# Nanobody edits at a helical site on a thioredoxin family protein

The target, a thioredoxin family protein from Cytophagales (possibly one domain of it): MKKASATQPNTALRSAQSAVLLIFFMPANLNTHPHRALLTALAESIQAQFGSHLRVLQIDEVENPDVMSSFGITETPTFVLVKQGVELWRQVGICTEKVLVSLIRQHLTDNK

The starting binder, a nanobody (VHH) of 112 residues: EVQLVESGGGLVQAGGSLRLSCVASGITLEDQFLAWYRQPPGNERDWVATIFDTTPVYADSVKGRFTVSRDNAKNTLYLQMNSLEPEDTATYYCWDDYHDIWGQGTLVTVSS

Residues are numbered sequentially along each chain, not by an antibody scheme. Every structure here is a prediction, and every effect on binding is computed from those models rather than measured.

The site on the target has a helical part (L30, N31, H33, P34, H35, A37, L38 and A41) and a neighboring loop (I94, C95 and T96). In the starting model, binder framework residue Y37 hydrogen-bonds to the backbone of target L30, while binder W47 lies against target H33, P34 and A37. The binder's CDR1 and CDR2 cover target P34 and L38, with CDR2 also reaching the loop, and CDR3 faces target N31 and H35.

Each trial is built on, and compared with, the best design so far, called the reference. Edits always refer to the binder.

## CDR1 and CDR3 around target H35

Trial 1 makes W95→A/D97→T in CDR3, and the pair is computed to be strongly unfavorable. In the reference, binder W95 rests against target N31 and H35, and binder D97 hydrogen-bonds to that histidine. The alanine keeps no steady contact, while the threonine bonds to the backbone of target N31 instead. Neither position now holds target H35, which may explain the drop, though the two effects cannot be separated.

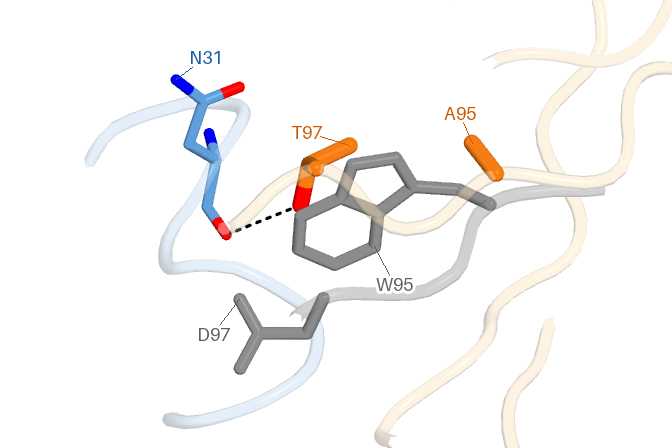
W95→A/D97→T near target N31, with the old binder laid onto the new pose; in the close-ups, old side chains are gray, new ones orange and target residues blue. Here and below, any dashes link polar atoms that lie close in one sampled model; only those that persist from model to model count as bonds in the text.

Trial 2, F33→T/T50→R, underperforms in silico by a wide margin. Binder F33 in CDR1 had covered target P34, H35 and L38, and binder T50 in CDR2 had touched the same proline. The variant cannot be placed reliably, so its contacts are unknown. Threonine offers less nonpolar surface than phenylalanine, and a long, charged arginine is plausibly hard to bury against proline.

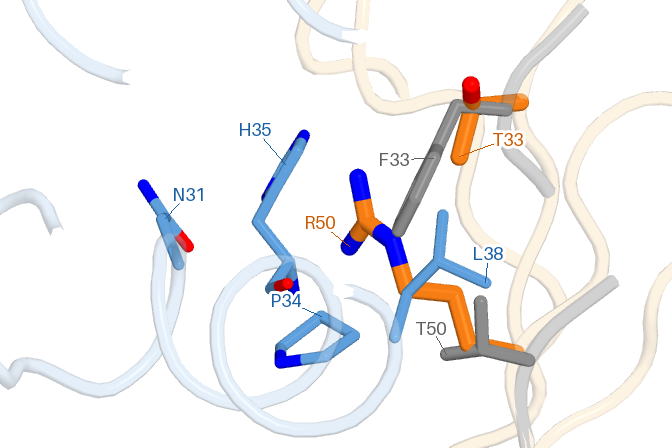
F33→T/T50→R with target N31, P34, H35 and L38, the variant laid onto the earlier design's pose.

Trial 3 combines F33→I/D53→N/W95→N/D97→Q and is computed to be highly unfavorable, with no dependable model of the complex. Binder D53 had touched target T96, and the other three edited residues had all met target H35. Changing shape and charge all around that histidine may be too much at once, but no single edit can be blamed.

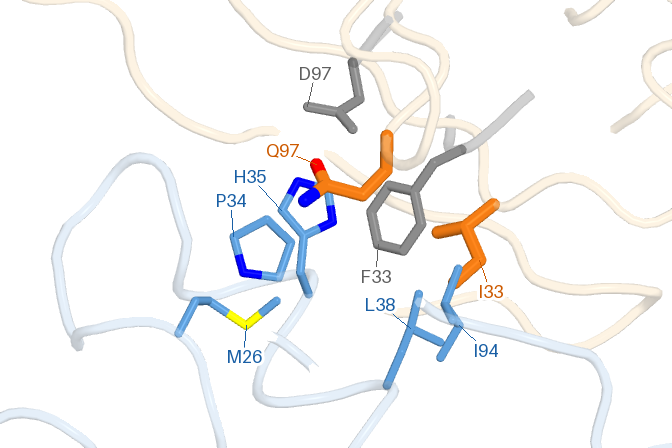
F33→I and D97→Q with target M26, P34, H35, L38 and I94.

## CDR2 between the helix and the loop

Trial 4 brings F52→V/D97→N, which underperforms heavily in silico. The ring of binder F52 had bridged target L38 on the helix and I94, C95 and T96 on the loop. Valine is probably too short for that span, and asparagine keeps the shape of binder D97 without the charge it presents to target H35. The binding pose is too uncertain to check either idea.

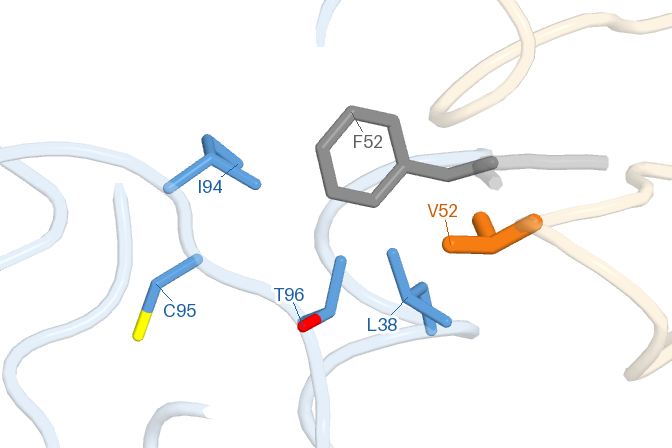
F52→V with target L38, I94, C95 and T96.

In trial 5, F33→L/F52→Y/T55→S/V57→L is computed to be very unfavorable. All four original binder residues touched target L38, and V57 also met target A37. The substitutions are individually conservative, but together they reshape much of the surface around that leucine. No trustworthy pose emerges to show which matters most.

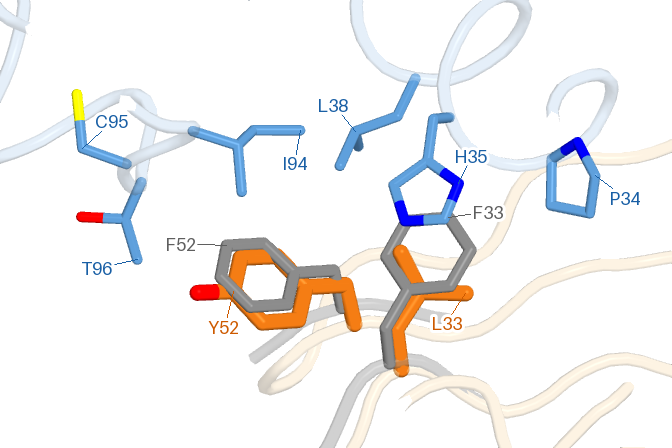
F52→Y and F33→L with target P34, H35, L38, I94, C95 and T96.

With D53→I/D97→Y, trial 6 underperforms the reference severely in silico and yields no settled pose. Two aspartates are gone, one beside target T96 and one bonded to target H35. Tyrosine can form hydrogen bonds, but its hydroxyl sits much farther from the backbone than aspartate's carboxylate, so it may be unable to make the same link.

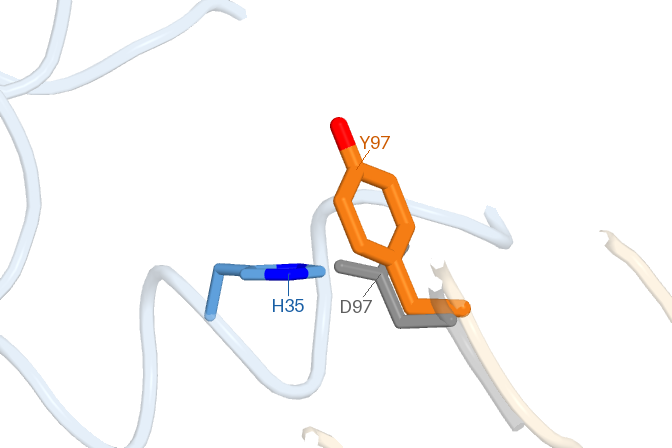
D97→Y beside target H35, the variant laid onto the earlier design's pose.

Trial 7 applies T50→I/F52→D/T55→D/D97→S. The set is computed to be sharply unfavorable, and the binder's placement is unresolved. Carboxylates replace two binder residues that lay against target L38, where shedding their water would probably be costly. The set also enlarges the side chain facing target P34 and shortens the one bonded to target H35, leaving several possible causes.

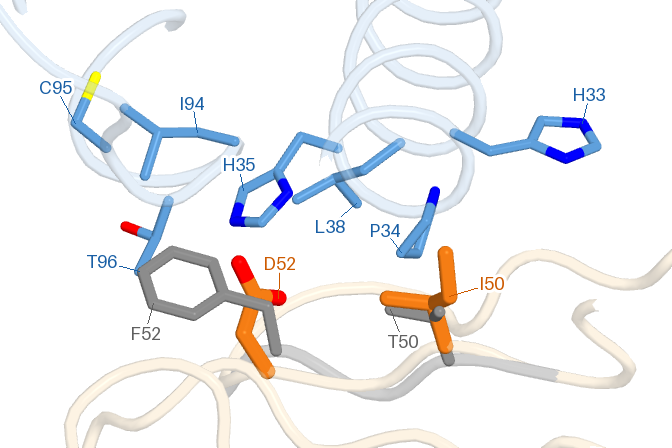
F52→D and T50→I with target H33, P34, H35, L38, I94, C95 and T96, the variant laid onto the earlier design's pose.

## The surface over target P34 and L38

Trial 8, F33→L/D53→H, outperforms the reference in silico. Binder L33 keeps target P34 and H35 but no longer reaches L38, and binder H53 touches target T96 as the aspartate did. Elsewhere, binder A35 comes against target P34 and binder T55 leaves target L38. The smaller leucine may let the binder settle closer to the proline, though the histidine could equally be responsible. F33→L also appeared in trial 5, so its company evidently matters. Both edits enter the reference.

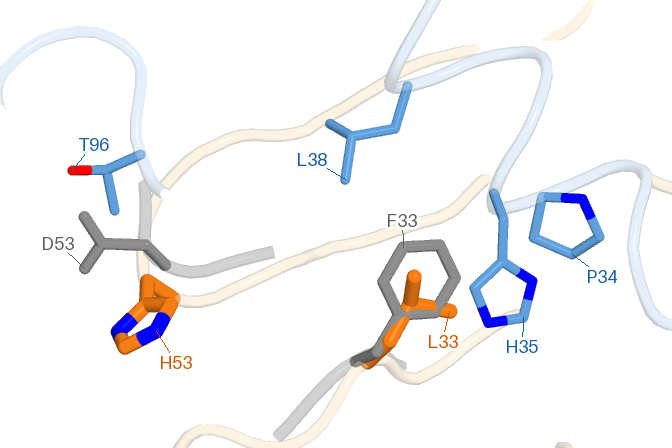
F33→L/D53→H with target P34, H35, L38 and T96.

Trial 9 makes T28→D/T50→V/T54→S/Y98→F and is computed to be favorable. Binder positions 28, 54 and 98 have no steady target contact before or after. At position 50, valine swaps threonine's hydroxyl for a methyl and touches target L38 as well as P34. Binder L33 also gains target L38, and binder D46 forms a hydrogen bond to target H33. A nonpolar group of the same size between proline and leucine is the likeliest explanation, although it is not tested alone. All four edits are carried forward.

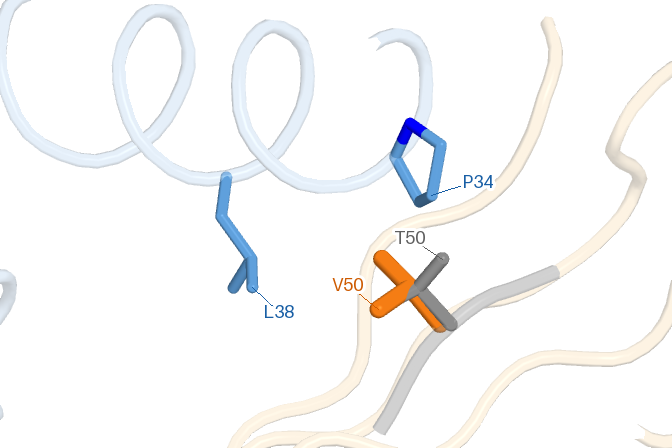
T50→V with target P34 and L38.

For trial 10 the edits are L29→I/V50→T/F52→Y/S54→K, and the variant underperforms in silico. Binder T50 keeps target P34 but loses L38, and binder Y52 retains target L38 and I94 without C95 or T96. The contacts gained by binder L33 and D46 in trial 9 disappear, while binder T55 returns to target L38. Binder positions 29 and 54 stay off the interface, so looser packing at positions 50 and 52 is the more plausible cause.

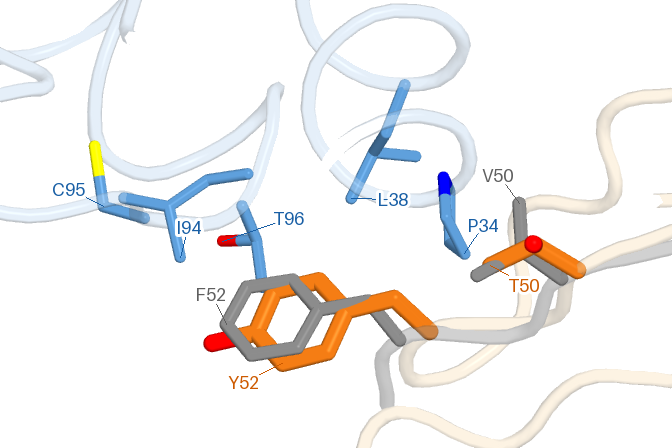
F52→Y and V50→T with target P34, L38, I94, C95 and T96.

Trial 11, L29→I/D31→G/V50→T/F52→Y, is computed to be unfavorable. Here binder Y52 keeps all of the phenylalanine's partners, binder W95 gains target P34, and binder T55 again meets target L38. Binder positions 29 and 31 make no steady contact. As in trial 10, binder positions 33 and 50 lose target L38, and the bond from binder D46 to target H33 breaks. This shared pattern points toward V50→T, without clearing the tyrosine.

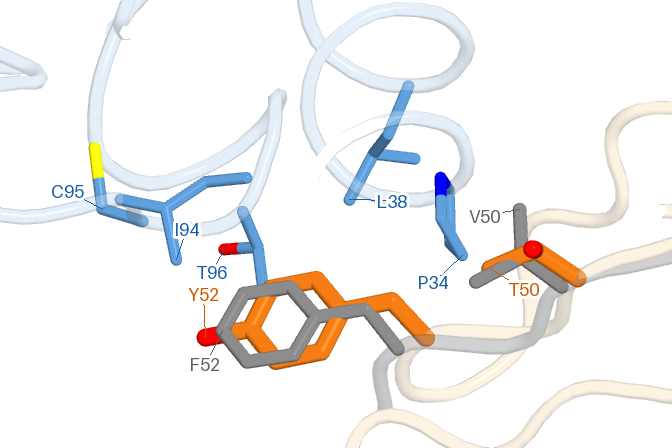
F52→Y and V50→T shown with target P34, L38 and the loop residues I94, C95 and T96.

## CDR3 beside target N31

Trial 12 introduces W95→H/D100→K, which outperforms the reference in silico. Binder W95 had lain against target N31 and H35, and binder D100 had only grazed N31; neither replacement makes a steady contact. Binder D97 keeps its hydrogen bond to target H35 but loses its packing there, and the bond from binder D46 to target H33 goes too. These losses do not explain the gain. They do show that the tryptophan is dispensable in this setting, which shifts suspicion in trial 1 toward D97→T. The reference takes both edits.

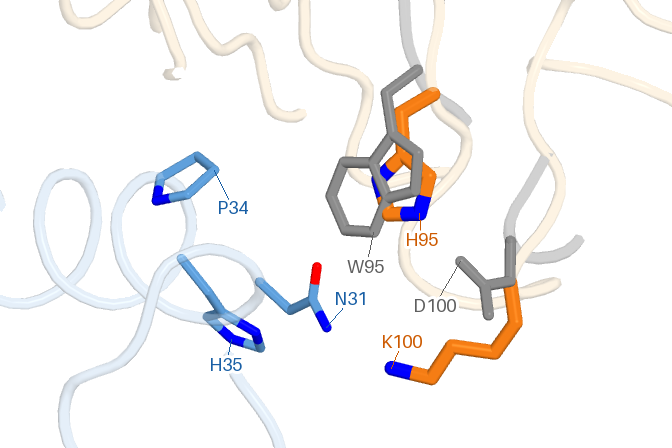
W95→H/D100→K with target N31, P34 and H35.

## Side-chain size and polarity along the helix

In trial 13, V50→L/V57→I is computed to be strongly unfavorable. Binder V50 had touched target P34 and L38, and binder V57 had touched target A37 and L38. Each edit adds just one carbon and stays nonpolar, yet the complex can no longer be modelled with confidence. There may be little spare room along this face of the helix.

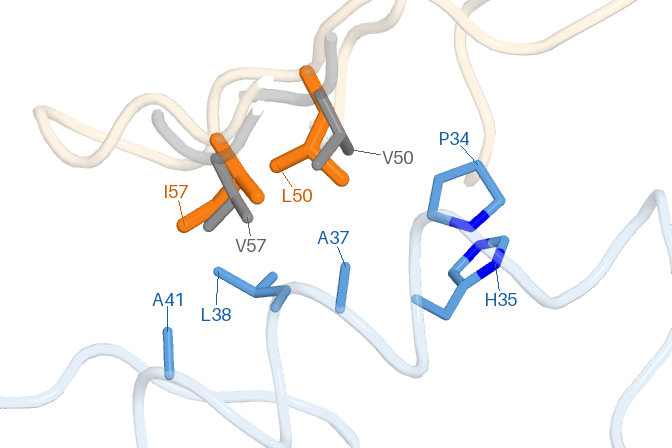
V57→I and V50→L with target P34, H35, A37, L38 and A41.

Trial 14 pairs A35→L/V50→A and underperforms by a large margin in silico. Binder L35 still touches target P34, but binder A50 loses both P34 and L38. Binder Y37 also loses the proline and its hydrogen bond to the backbone of target L30. Binder L33 leaves target L38, which binder T55 picks up. The bigger residue at 35 may push the helix away from the framework while alanine leaves a gap at 50, so moving bulk between these positions does not preserve the fit.

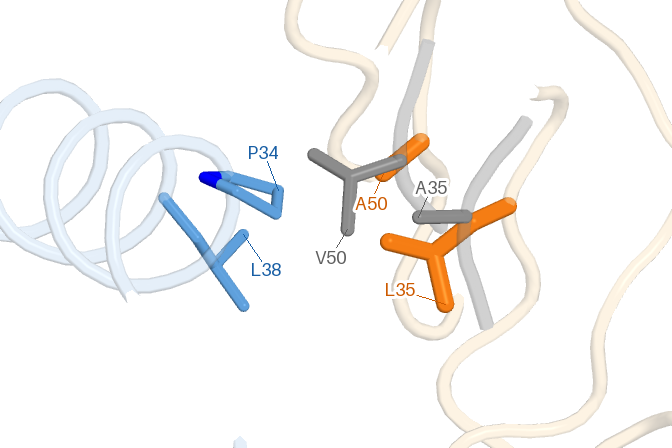
V50→A and A35→L with target P34 and L38.

Trial 15, F52→V/F98→D, is computed to be highly unfavorable and gives no reliable pose. Binder F98 had only brushed target H35 and I94, whereas binder F52 linked the helix to the loop. The result echoes trial 4 with a different accompanying edit, strengthening the inference that valine is too small at 52. The new charge at 98 may also contribute.

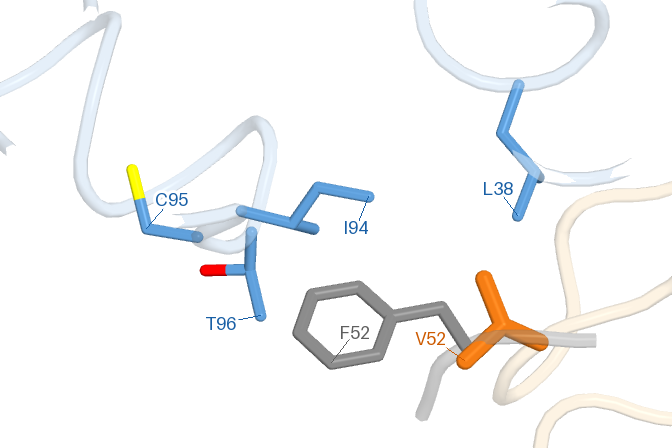
F52→V beside target L38 and loop residues I94, C95 and T96.

The edits of trial 16 are L33→N/V57→L, and they underperform badly in silico, leaving the pose undetermined. Asparagine is close to leucine in shape, but puts a polar amide where the binder met target H35 and L38. Leucine at 57, also present in trial 5, may crowd target A37 and L38. Either change could account for the result.

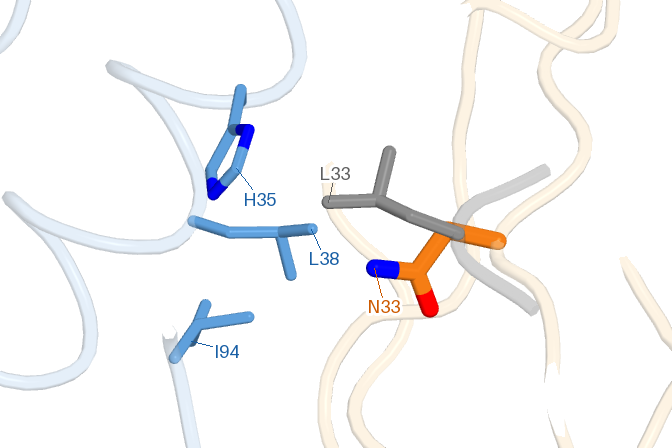
L33→N with target H35, L38 and I94, the variant laid onto the earlier design's pose.

Trial 17 makes D31→G/V50→T/F52→Y/S54→T, a set computed to be very unfavorable. Binder positions 31 and 54 had no steady contact, while the other two edits again bring hydroxyls to residues that meet target L38. The direction matches trials 10 and 11, but without a credible pose, contacts cannot explain why this drop is larger.

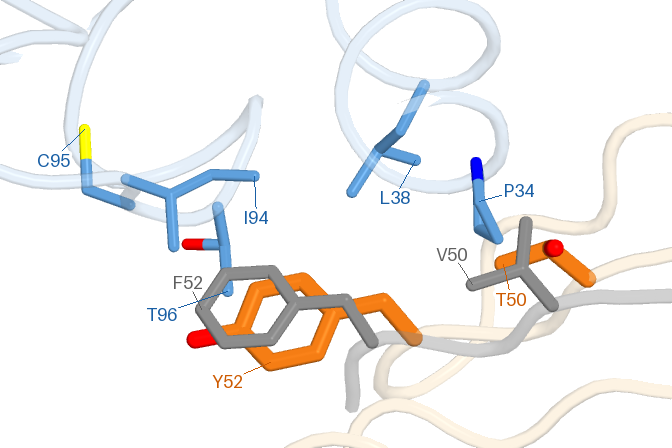
F52→Y and V50→T alongside target P34, L38, I94, C95 and T96.

## What the target wants from a binder

The best design overall comes from trial 12 and carries T28→D/F33→L/T50→V/D53→H/T54→S/W95→H/Y98→F/D100→K. It far outperforms the start in silico, and its interface is predicted with confidence.

Its sequence: EVQLVESGGGLVQAGGSLRLSCVASGIDLEDQLLAWYRQPPGNERDWVAVIFHSTPVYADSVKGRFTVSRDNAKNTLYLQMNSLEPEDTATYYCHDDFHKIWGQGTLVTVSS

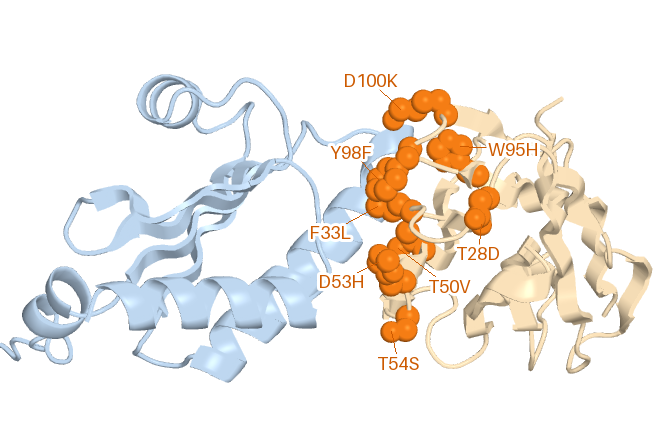
The whole final complex, with the target in pale blue, the binder in pale orange and side chains that differ from the start as orange spheres.

Because every trial changes several residues, preferences at single positions remain inferences. The predictions favor a closely fitted, nonpolar surface over target P34 and L38. On the binder, that means leucine at 33, a small alanine at 35, and valines at 50 and 57. Framework Y37 and W47, never edited, complete the cover of the proline, with Y37 bonded to the backbone of target L30.

Toward the target's loop, the models favor phenylalanine at binder position 52, spanning target L38, I94, C95 and T96, and accept histidine at 53 beside target T96. Opposite target H35 they favor aspartate at binder position 97, whose hydrogen bond survives in every reference. Every variant that replaces either F52 or D97 is computed to be unfavorable. A large contacting ring at binder position 95 appears unnecessary.

The predictions argue against polar or charged side chains at binder positions 33, 50 and 52, extra bulk at 35, 50 or 57, and smaller residues at 50 or 52. Around target P34 and L38, matching size appears to matter as much as being hydrophobic.